Scientist: The target is 2-amino-4-hydroxy-6-hydroxymethyldihydropteridine pyrophosphokinase from Verrucomicrobiales.

Target sequence: MPLVAIALGSNLGDREANIAAAISSLRSLACPERPFLVASIHDTEPDGCPAGSPRFLNTAVAFDYSGGDPLELLARTQAIERELGREPSPVRNAPRVIDIDILTFGGMTLDHPALTLPHPRIAERTFVHLPLREIVPDS

Starting minibinder: QAALRSFPPGATPEEQRVQLEIYRKEDFYALERARAKRAIAEAASPEERERNRSVYKAILRAELRELTELQRRYAEVLRRDQ

Here is the predicted structure of the unmutated complex.
Amino acid sequence: MPLVAIALGSNLGDREANIAAAISSLRSLACPERPFLVASIHDTEPDGCPAGSPRFLNTAVAFDYSGGDPLELLARTQAIERELGREPSPVRNAPRVIDIDILTFGGMTLDHPALTLPHPRIAERTFVHLPLREIVPDS
Amino acid sequence: QAALRSFPPGATPEEQRVQLEIYRKEDFYALERARAKRAIAEAASPEERERNRSVYKAILRAELRELTELQRRYAEVLRRDQ
């Protein structure tokens, strides 16, 4: 079972509750026999967002995924986003109830139109890199 | 449920104790979430439903805060054991 790492962000509505609900749903994807790791919550300024956009809460989780396919995991995370009320928006980078981004999938390298692994912007995004290092130290 | 959970190889007694506390709290909050979601579904009025949604959100926030703190304690125990 691959160890997966996932970034979470929210800047719309009850941000902490949105993140907590996403984490709860992600726990159902984890191998119950293995630890489920949750980073600290970071309060961050919006990056690349419209002027006046609300601040984000960001965190990361890591767990052993009970499935074996990164595109299957992507479909599952997209379903969680929809269940939590994420709505399509015509405005680029509009405020969002929840973002769930796959960062790594075991040691896999993937270059697929829907998903690039490892996520290409981990190192340059402090709001991703810092929480990730709390739970996966050499990442 | 917790009895089926395993420890990382070579885990010390203190590491196992903190990991067990994490597992127990995960199970506790899973039951609390299920109970709270049922209360939302069974609410007799819009006002009761809204109150029950507030309880559900409070449970979600409490779970997040407690499990994050327990994981921080676990990480500290692991670091000391190196």
């Amino acid at each position: 079972m691959p160890l997966v790492a996932i970034a979470l962000g929210s800047n719309l509505g009850d941000r902490e509750a949105n993140i907590a609900a996403a984490i709860s749903s992600l726990r159902s994807l984890a191998c119950p026999e293995r630890p489920f790791l949750v980073a600290s919550i970071h309060d961050t300024e919006p990056d690349g967002c419209p002027a006046g956009s609300p601040r984000f809460l960001n965190t990361a989780v890591a767990f052993d995924y009970s499935g074996g396919d990164p595109l299957e995991l992507l479909a599952r995370t997209q379903a969680i986003e929809r269940e939590l009320g994420r709505e399509p928006s015509p405005v680029r980078n509009a405020p969002r109830v929840i973002d769930i981004d796959i960062l790594t999938f075991g040691g896999m390298t993937l270059d697929h139109p829907a998903l690039t692994l490892p996520h290409p912007r981990i190192a340059e995004r402090t709001f991703v890199h810092l929480p990730l290092r709390e739970i996966v130290p050499d990442s | 449920q917790a009895a089926l959970r395993s420890f990382p190889p070579g885990a010390t007694p203190e590491e196992q104790r903190v990991q067990l506390e994490i597992y127990r709290k995960e199970d506790f909050y899973a039951l609390e979430r299920a109970r709270a979601k049922r209360a939302i579904a069974e609410a007799a009025s819009p006002e009761e439903r809204e109150r029950n949604r507030s309880v559900y959100k409070a449970i979600l926030r409490a779970e997040l805060r407690e499990l994050t703190e327990l994981q921080r304690r676990y990480a500290e125990v692991l670091r000391r054991d190196q």

All structures and binding effects here are computed, not measured.

The first design is Leu60→Phe + Arg61→Lys. Binder Leu60 rests on target Ala20 and Ala21, and Arg61 forms a salt bridge with target Asp14. Which way does affinity shift?

Colleague: Downward; predicted affinity drops sharply, and no reliable bound arrangement emerges. Phenylalanine may be too bulky against the target helix, or the shorter lysine may reach the aspartate less well.

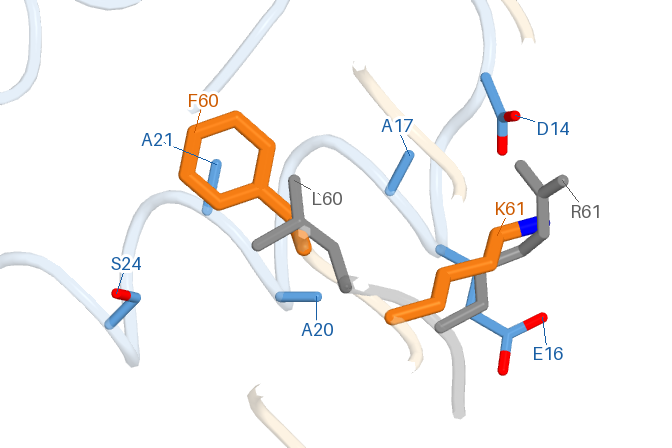
Arg61→Lys and Leu60→Phe near target Asp14, Ala20 and Ala21, with old side chains gray, new ones orange and target residues blue. Dashes in these pictures mark polar contacts in a single prediction; the text goes by what most predictions agree on, which may be fewer bonds.

Scientist: Binder Arg5 hydrogen-bonds to the target's Pro32 backbone, Arg65 pairs with target Glu16, and Arg72 grazes target Ser40. Does Arg5→Glu + Arg65→Gly + Arg72→Glu disrupt association?

Colleague: Yes, modelled association is badly disrupted, leaving the binder's placement uncertain. Glycine cannot keep the salt bridge and may loosen the binder's second helix, though the charge reversals could also contribute.

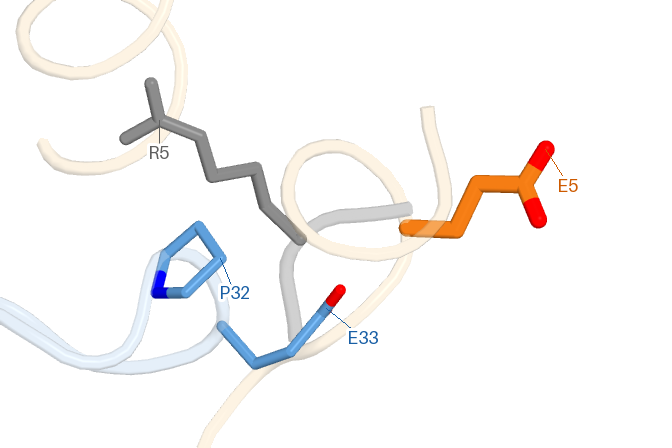
Arg5→Glu, overlaid on the earlier pose, near target Pro32 and Glu33.

Scientist: Binder Leu60 touches target Ala20 and Ala21, Glu63 pairs with target Arg27, and Leu64 lies against target Ala20 and Ile41. Does Leu60→Phe + Glu63→Asp + Leu64→Tyr improve on the incumbent, our best design so far?

Colleague: No, predicted binding declines steeply, with no dependable pose. The aromatic rings may crowd the interface, while aspartate shortens the reach toward target Arg27.

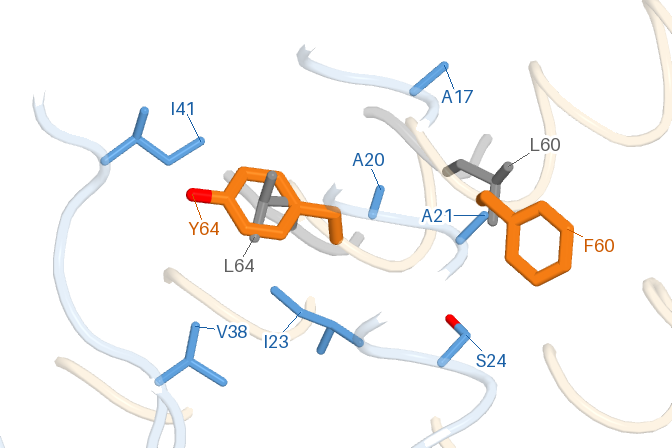
Leu64→Tyr and Leu60→Phe beside target Ala20, Ala21, Ile23 and Ile41.

Scientist: Arg61→Leu + Leu64→Ala replaces the arginine paired with target Asp14 and the leucine on target Ala20 and Ile41. What is the net effect?

Colleague: A large net loss in expected binding. No convincing complex forms, plausibly because a charge pair and much of a hydrophobic contact disappear together.

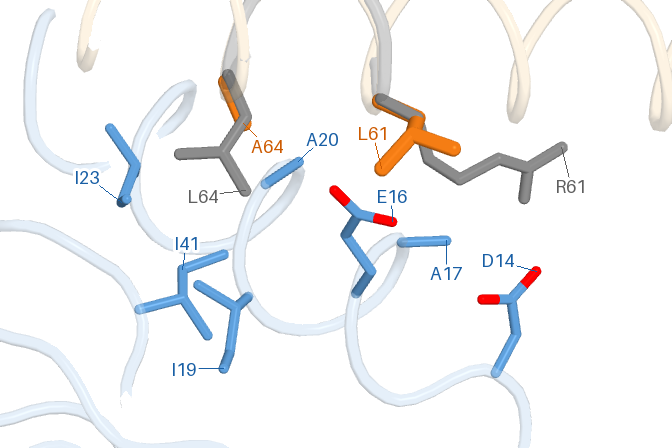
Leu64→Ala and Arg61→Leu, overlaid on the earlier pose, near target Asp14, Ala20 and Ile41.

Scientist: Binder Gln19, in the first helix, leans on target Pro35; Ser54, in the second, has no lasting contact. Is Gln19→Asn + Ser54→Ala better, worse or the same?

Colleague: Far better in the prediction, and it becomes the incumbent. Asn19 hydrogen-bonds to the target's Pro32 backbone, while Ala54 stays off the interface. The binder shifts: its Pro8 meets target Glu33, its Lys57 pairs with target Asp14, and its Glu63 trades target Arg27 for a hydrogen bond to Ser24. Binder Leu64 and Arg65 lose target Ile41 and Glu16, respectively. The shorter amide may favor this seating, and alanine may steady the helix, but their contributions cannot be separated.

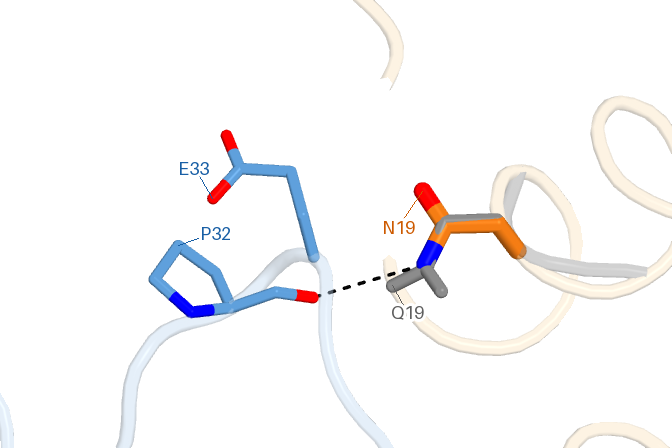
Gln19→Asn near target Pro32 and Glu33, with the old binder overlaid on the new pose.

Scientist: Binder Glu26 now has no stable partner, and Leu60 rests on target Ala21. In which direction does Glu26→Gln + Leu60→Tyr move affinity?

Colleague: Downward; computed affinity falls a long way, and the docking is unresolved. Tyrosine may not fit where leucine does, although removing the charge at binder position 26 could matter too.

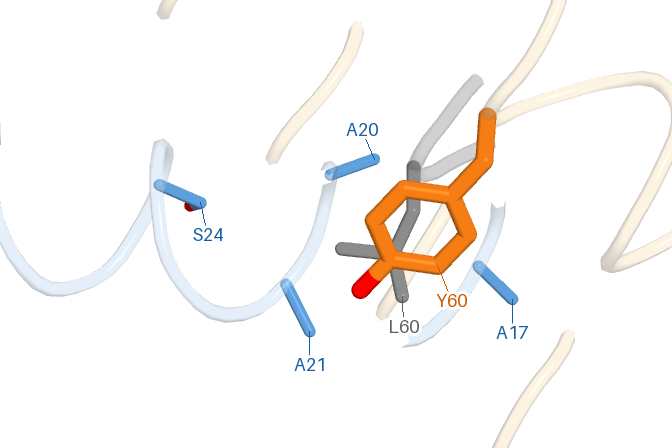
Leu60→Tyr beside target Ala17, Ala20, Ala21 and Ser24.

Scientist: Binder Ser6 brushes target Glu33. Binder Tyr74 hydrogen-bonds to that residue's backbone and lies across target Glu33, Arg34 and Pro35. Does Ser6→His + Tyr74→Trp disrupt association?

Colleague: No, predicted association is about unchanged, and the incumbent stays. His6 still brushes target Glu33, and Trp74 covers the same loop without the hydrogen bond. Binder Pro8 and Asn19 lose their loop contacts. A broad aromatic face may be enough to compensate.

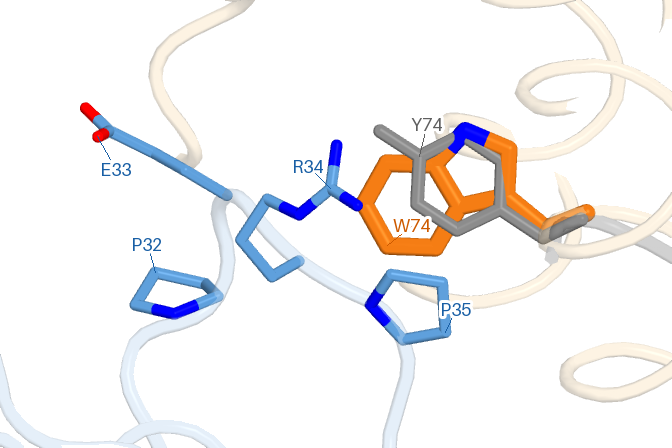
Tyr74→Trp beside target Pro32, Glu33, Arg34 and Pro35.

Scientist: Tyr23→Trp + Tyr74→His changes binder Tyr23, which has no steady partner, and that same loop-covering tyrosine. Does binding improve?

Colleague: No, modelled binding declines greatly. Neither new side chain holds the target. The pose shifts, restoring binder Arg65's bridge to target Glu16 but losing the loop contacts of binder Pro8 and Asn19 and Lys57's salt bridge. Histidine may be too small and polar to cover the loop.

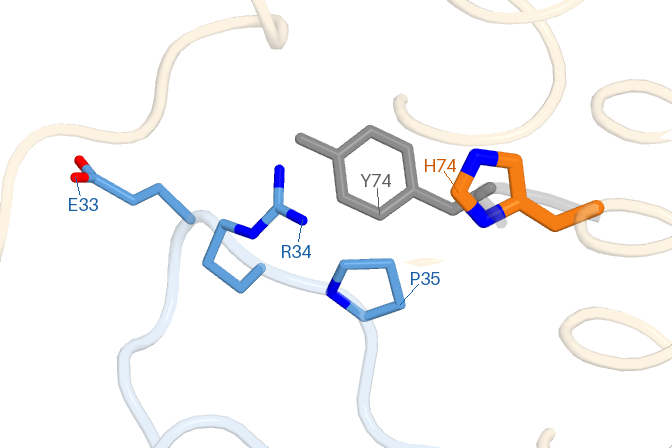
Tyr74→His near target Glu33, Arg34 and Pro35.

Scientist: Binder Pro8 touches target Glu33, Lys57 lies on target Ala17 and pairs with Asp14, and Leu60 meets target Ala21. What is the net effect of Pro8→Leu + Lys57→Ala + Leu60→Tyr?

Colleague: A heavy net loss in predicted binding, without a trustworthy pose. Losing lysine's charge while adding bulk at position 60 could explain it; the effect of Leu8 is hidden among these changes.

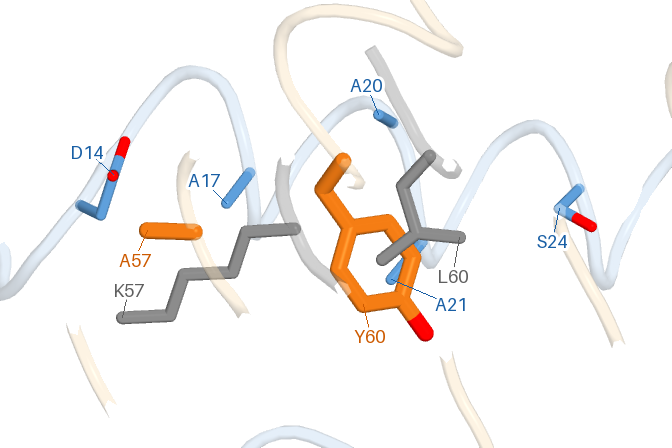
Leu60→Tyr and Lys57→Ala near target Asp14, Ala17 and Ala21.

Scientist: Binder Leu67 presses against target Arg27, while Tyr74 covers the target loop from Glu33 to Pro35. Is Leu67→Ile + Tyr74→Arg better, worse or the same?

Colleague: Much worse, as modelled. Ile67 meets target Val38 in a shifted pose, and Arg74 finds no lasting partner. Binder Glu26 and Glu63 pair with target Arg27, but binder Arg33 brings a like charge close to it. Binder Pro8 and Asn19 leave the loop, and Lys57 loses its salt bridge. Position 74 again seems to need a large aromatic ring.

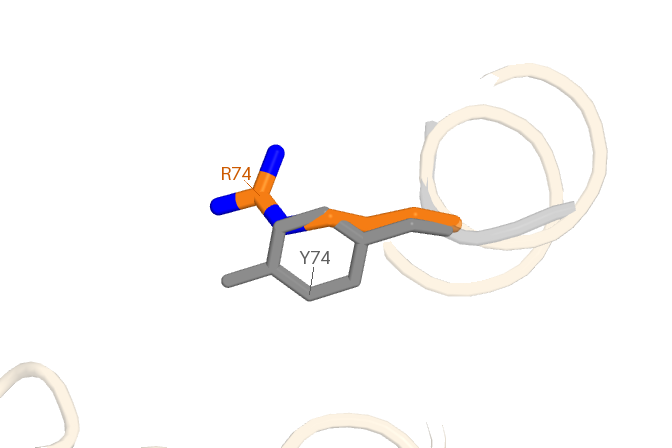
Tyr74→Arg, with the old binder overlaid on the new pose and no target residue near enough to draw.

Scientist: Binder Leu31 has no regular contact, Lys57 engages target Asp14 and Ala17, and Leu60 touches target Ala21. Which way does Leu31→Glu + Lys57→Ala + Leu60→Tyr shift affinity?

Colleague: Downward; expected affinity plunges, and the binder has no clear placement. Ala57 and Tyr60 fare poorly with either accompanying edit, which casts suspicion on that pair without separating them.

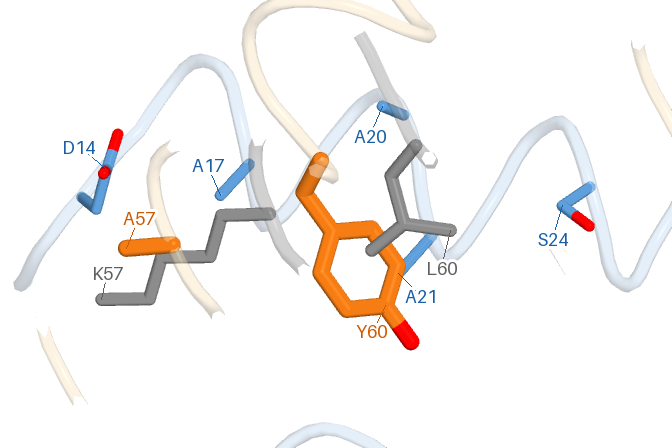
Leu60→Tyr and Lys57→Ala beside target Asp14, Ala17, Ala20 and Ala21.

Scientist: Binder Ser6 skims target Glu33, and Leu64 nestles against target Ala20 and Ile23. Does Ser6→Asp + Leu64→Arg disrupt association?

Colleague: Yes, predicted association suffers severely, with no credible complex. Arginine probably pays a price for placing charge on a nonpolar patch, and aspartate may repel target Glu33.

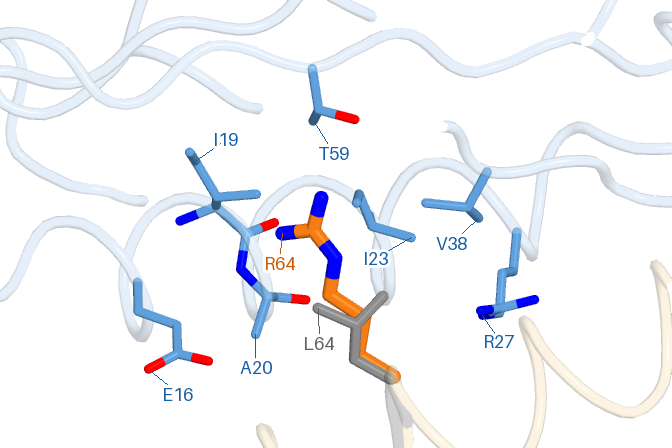
Leu64→Arg, overlaid on the earlier pose, near target Ala20, Ile23 and Val38.

Scientist: Glu63→Ala + Leu64→Asp replaces the glutamate hydrogen-bonded to target Ser24 and the leucine on target Ala20 and Ile23. Does it improve on the incumbent?

Colleague: No, computed binding declines drastically, and no pose is reliable. Alanine cannot make the side-chain hydrogen bond, and burying aspartate against hydrophobic residues is likely costly.

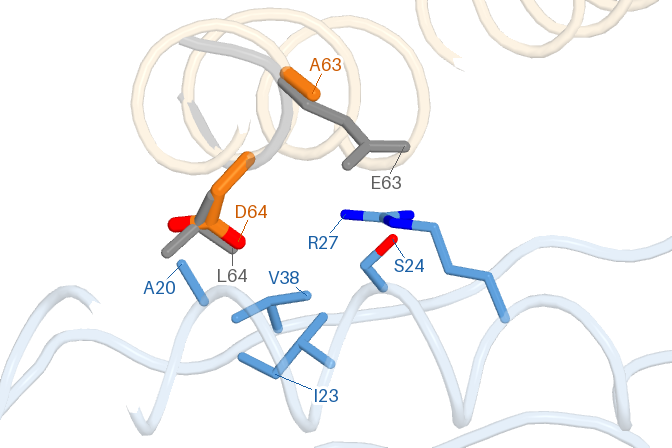
Leu64→Asp and Glu63→Ala, overlaid on the earlier pose, near target Ala20, Ile23 and Ser24.

Scientist: Binder Leu60 contacts target Ala21, Leu64 target Ala20 and Ile23, and Leu67 target Arg27. What is the net effect of Leu60→Arg + Leu64→Phe + Leu67→Ile?

Colleague: A large net loss in modelled binding, with the arrangement left uncertain. The leucines probably form a closely fitting ridge, which these edits alter in charge, bulk and branching at once.

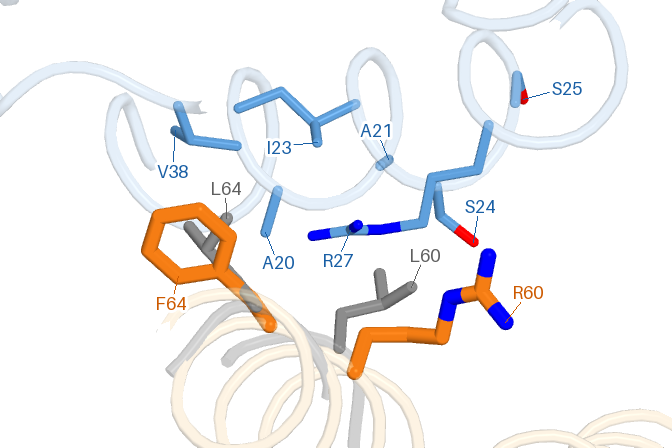
Leu60→Arg and Leu64→Phe, overlaid on the earlier pose, near target Ala20, Ala21 and Ile23.

Scientist: Binder Arg33 and Glu63 both hydrogen-bond to target Ser24, and Leu78 sits on target Pro35. Is Arg33→Lys + Glu63→Arg + Leu78→Met better, worse or the same?

Colleague: Far worse in the prediction, with no settled docking. The bonds to target Ser24 may be disturbed, and Arg63 may repel target Arg27. Methionine's share is unknown.

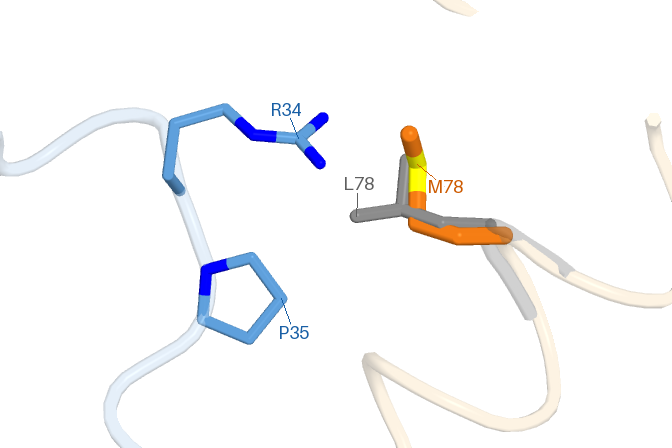
Leu78→Met, overlaid on the earlier pose, near target Arg34 and Pro35.

Scientist: Binder Pro8 touches target Glu33, and Phe28 has no steady partner. Binder Gln71 lies on target Pro35 and Phe36, hydrogen-bonding to the latter's backbone. Which way does Pro8→Leu + Phe28→Arg + Gln71→Glu move affinity?

Colleague: Upward; predicted affinity rises, and this becomes the incumbent. Glu71 keeps glutamine's contacts and adds packing and a salt bridge with target Arg27, which binder Glu26 now pairs with too. Leu8 reaches target Glu33 and Arg34, while Arg28 stays off the interface. Charge pairing and wider loop coverage plausibly help, though no edit is isolated.

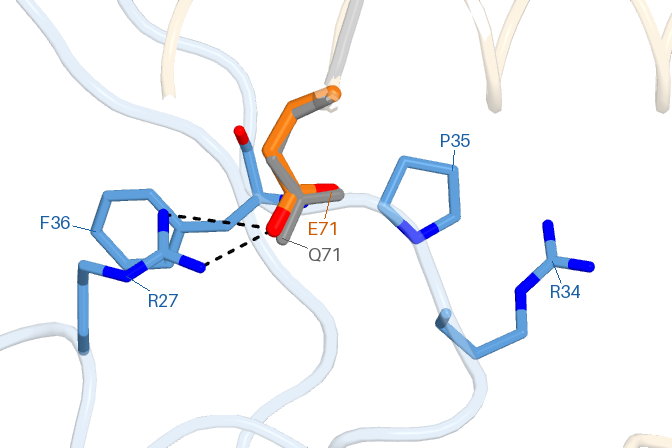
Gln71→Glu beside target Arg27, Arg34, Pro35 and Phe36.

Scientist: Binder Glu63 still bonds to target Ser24, and Leu67 leans on target Arg27. Does Glu63→Ala + Leu67→Ile disrupt association?

Colleague: Yes, modelled association is strongly disrupted. Neither replacement keeps a steady contact, and binder Tyr74 loses its packing against target Glu33. Alanine lacks the polar group, and isoleucine, branching nearer the backbone, may not reproduce leucine's fit.

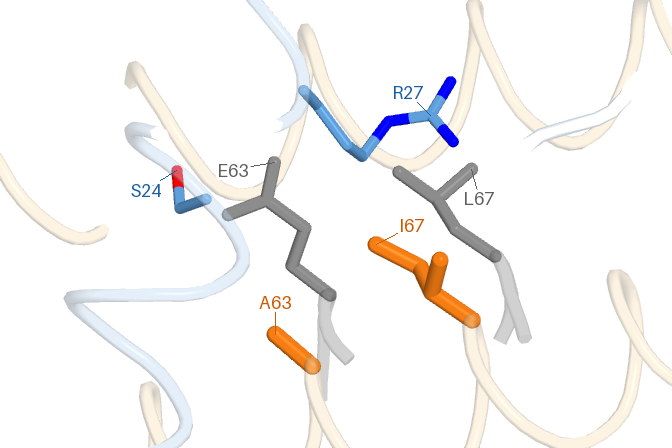
Leu67→Ile and Glu63→Ala near target Ser24 and Arg27.

Scientist: Binder Arg61 now pairs with target Asp14 and Glu16, Glu63 bonds to target Ser24, and Leu64 meets target Ala20, Ile23 and Val38. Does Arg61→Ile + Glu63→Leu + Leu64→Met improve binding?

Colleague: No, expected binding declines sharply, and no dependable complex emerges. Added hydrophobic surface probably cannot replace the salt bridges and hydrogen bond, and methionine may fit differently.

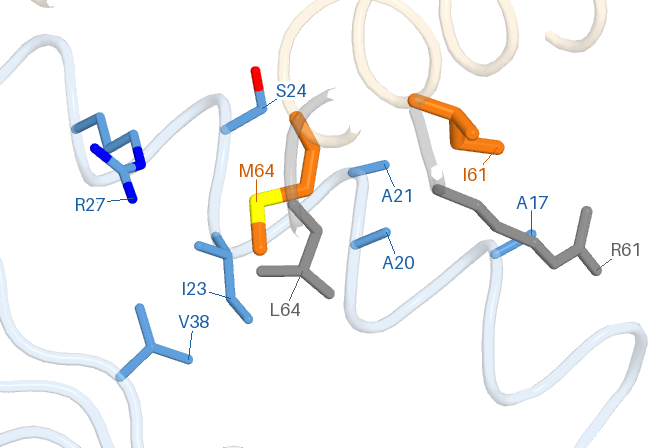
Leu64→Met and Arg61→Ile near target Ala17, Ala20, Ile23 and Val38.

Scientist: Binder Phe7 grazes target Glu33, Asn19 bonds to the target's Pro32 backbone, and Glu71 engages target Arg27, Pro35 and Phe36. What is the net effect of Phe7→Tyr + Asn19→His + Glu71→Trp?

Colleague: A large net loss in predicted binding. Tyr7 and His19 have no stable partners, and Trp71 lies on target Ile23 and Val38 in a shifted pose. Binder Leu60 gains target Ala20, and Arg65 replaces Arg61 in pairing with target Glu16. Binder Lys57 loses packing against target Asp14, and Glu63 its bond to target Ser24. The new packing apparently cannot offset the lost polar anchors.

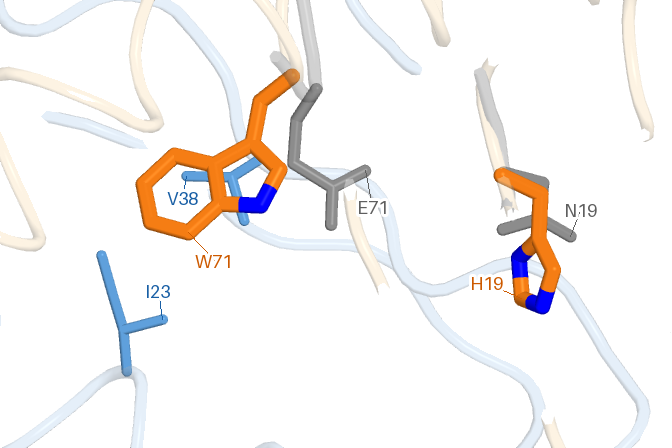
Glu71→Trp and Asn19→His with target Ile23 and Val38, the old binder overlaid on the new pose.

Scientist: Which design is best overall?

Colleague: The one carrying Gln19→Asn + Ser54→Ala and Pro8→Leu + Phe28→Arg + Gln71→Glu. It is predicted to bind far better than the start, with a confidently modelled interface.

Final sequence: QAALRSFLPGATPEEQRVNLEIYRKEDRYALERARAKRAIAEAASPEERERNRAVYKAILRAELRELTELERRYAEVLRRDQ

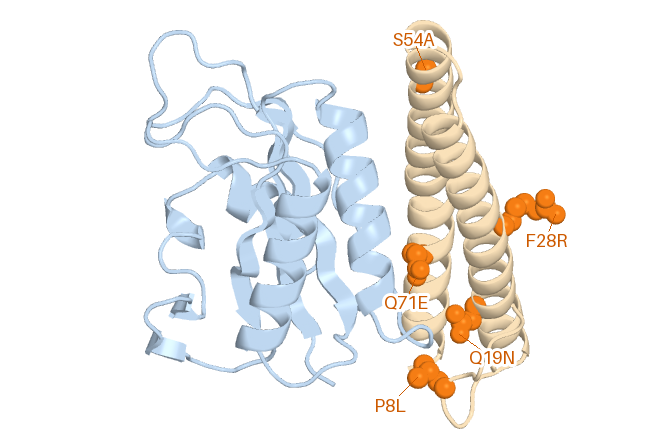
The final complex, with the target pale blue, the binder pale orange and side chains that differ from the start as orange spheres.

Scientist: What does this target want from a binder?

Colleague: The predictions favor a ridge of binder leucines at 60, 64 and 67, fitted against the target helix from Ala20 to Arg27 and neighboring Val38. Around it they favor matched polar groups: binder Lys57 and Arg61 for the target's acidic Asp14 and Glu16 patch, Arg33 and Glu63 for target Ser24, and Glu26 and Glu71 for target Arg27.

Along the target loop from Pro32 to Phe36, they favor backbone hydrogen bonds from binder Asn19 and Glu71, nonpolar cover from Leu8 and Leu78, and a large aromatic at 74, either tyrosine or tryptophan.

Because edits come in groups, these preferences are inferences. The predictions disfavor designs with aromatics at 60 or 64, charges in the leucine ridge, isoleucine at 67, histidine or arginine at 74, or nonpolar replacements for the charged anchors at 57, 61, 63 and 71.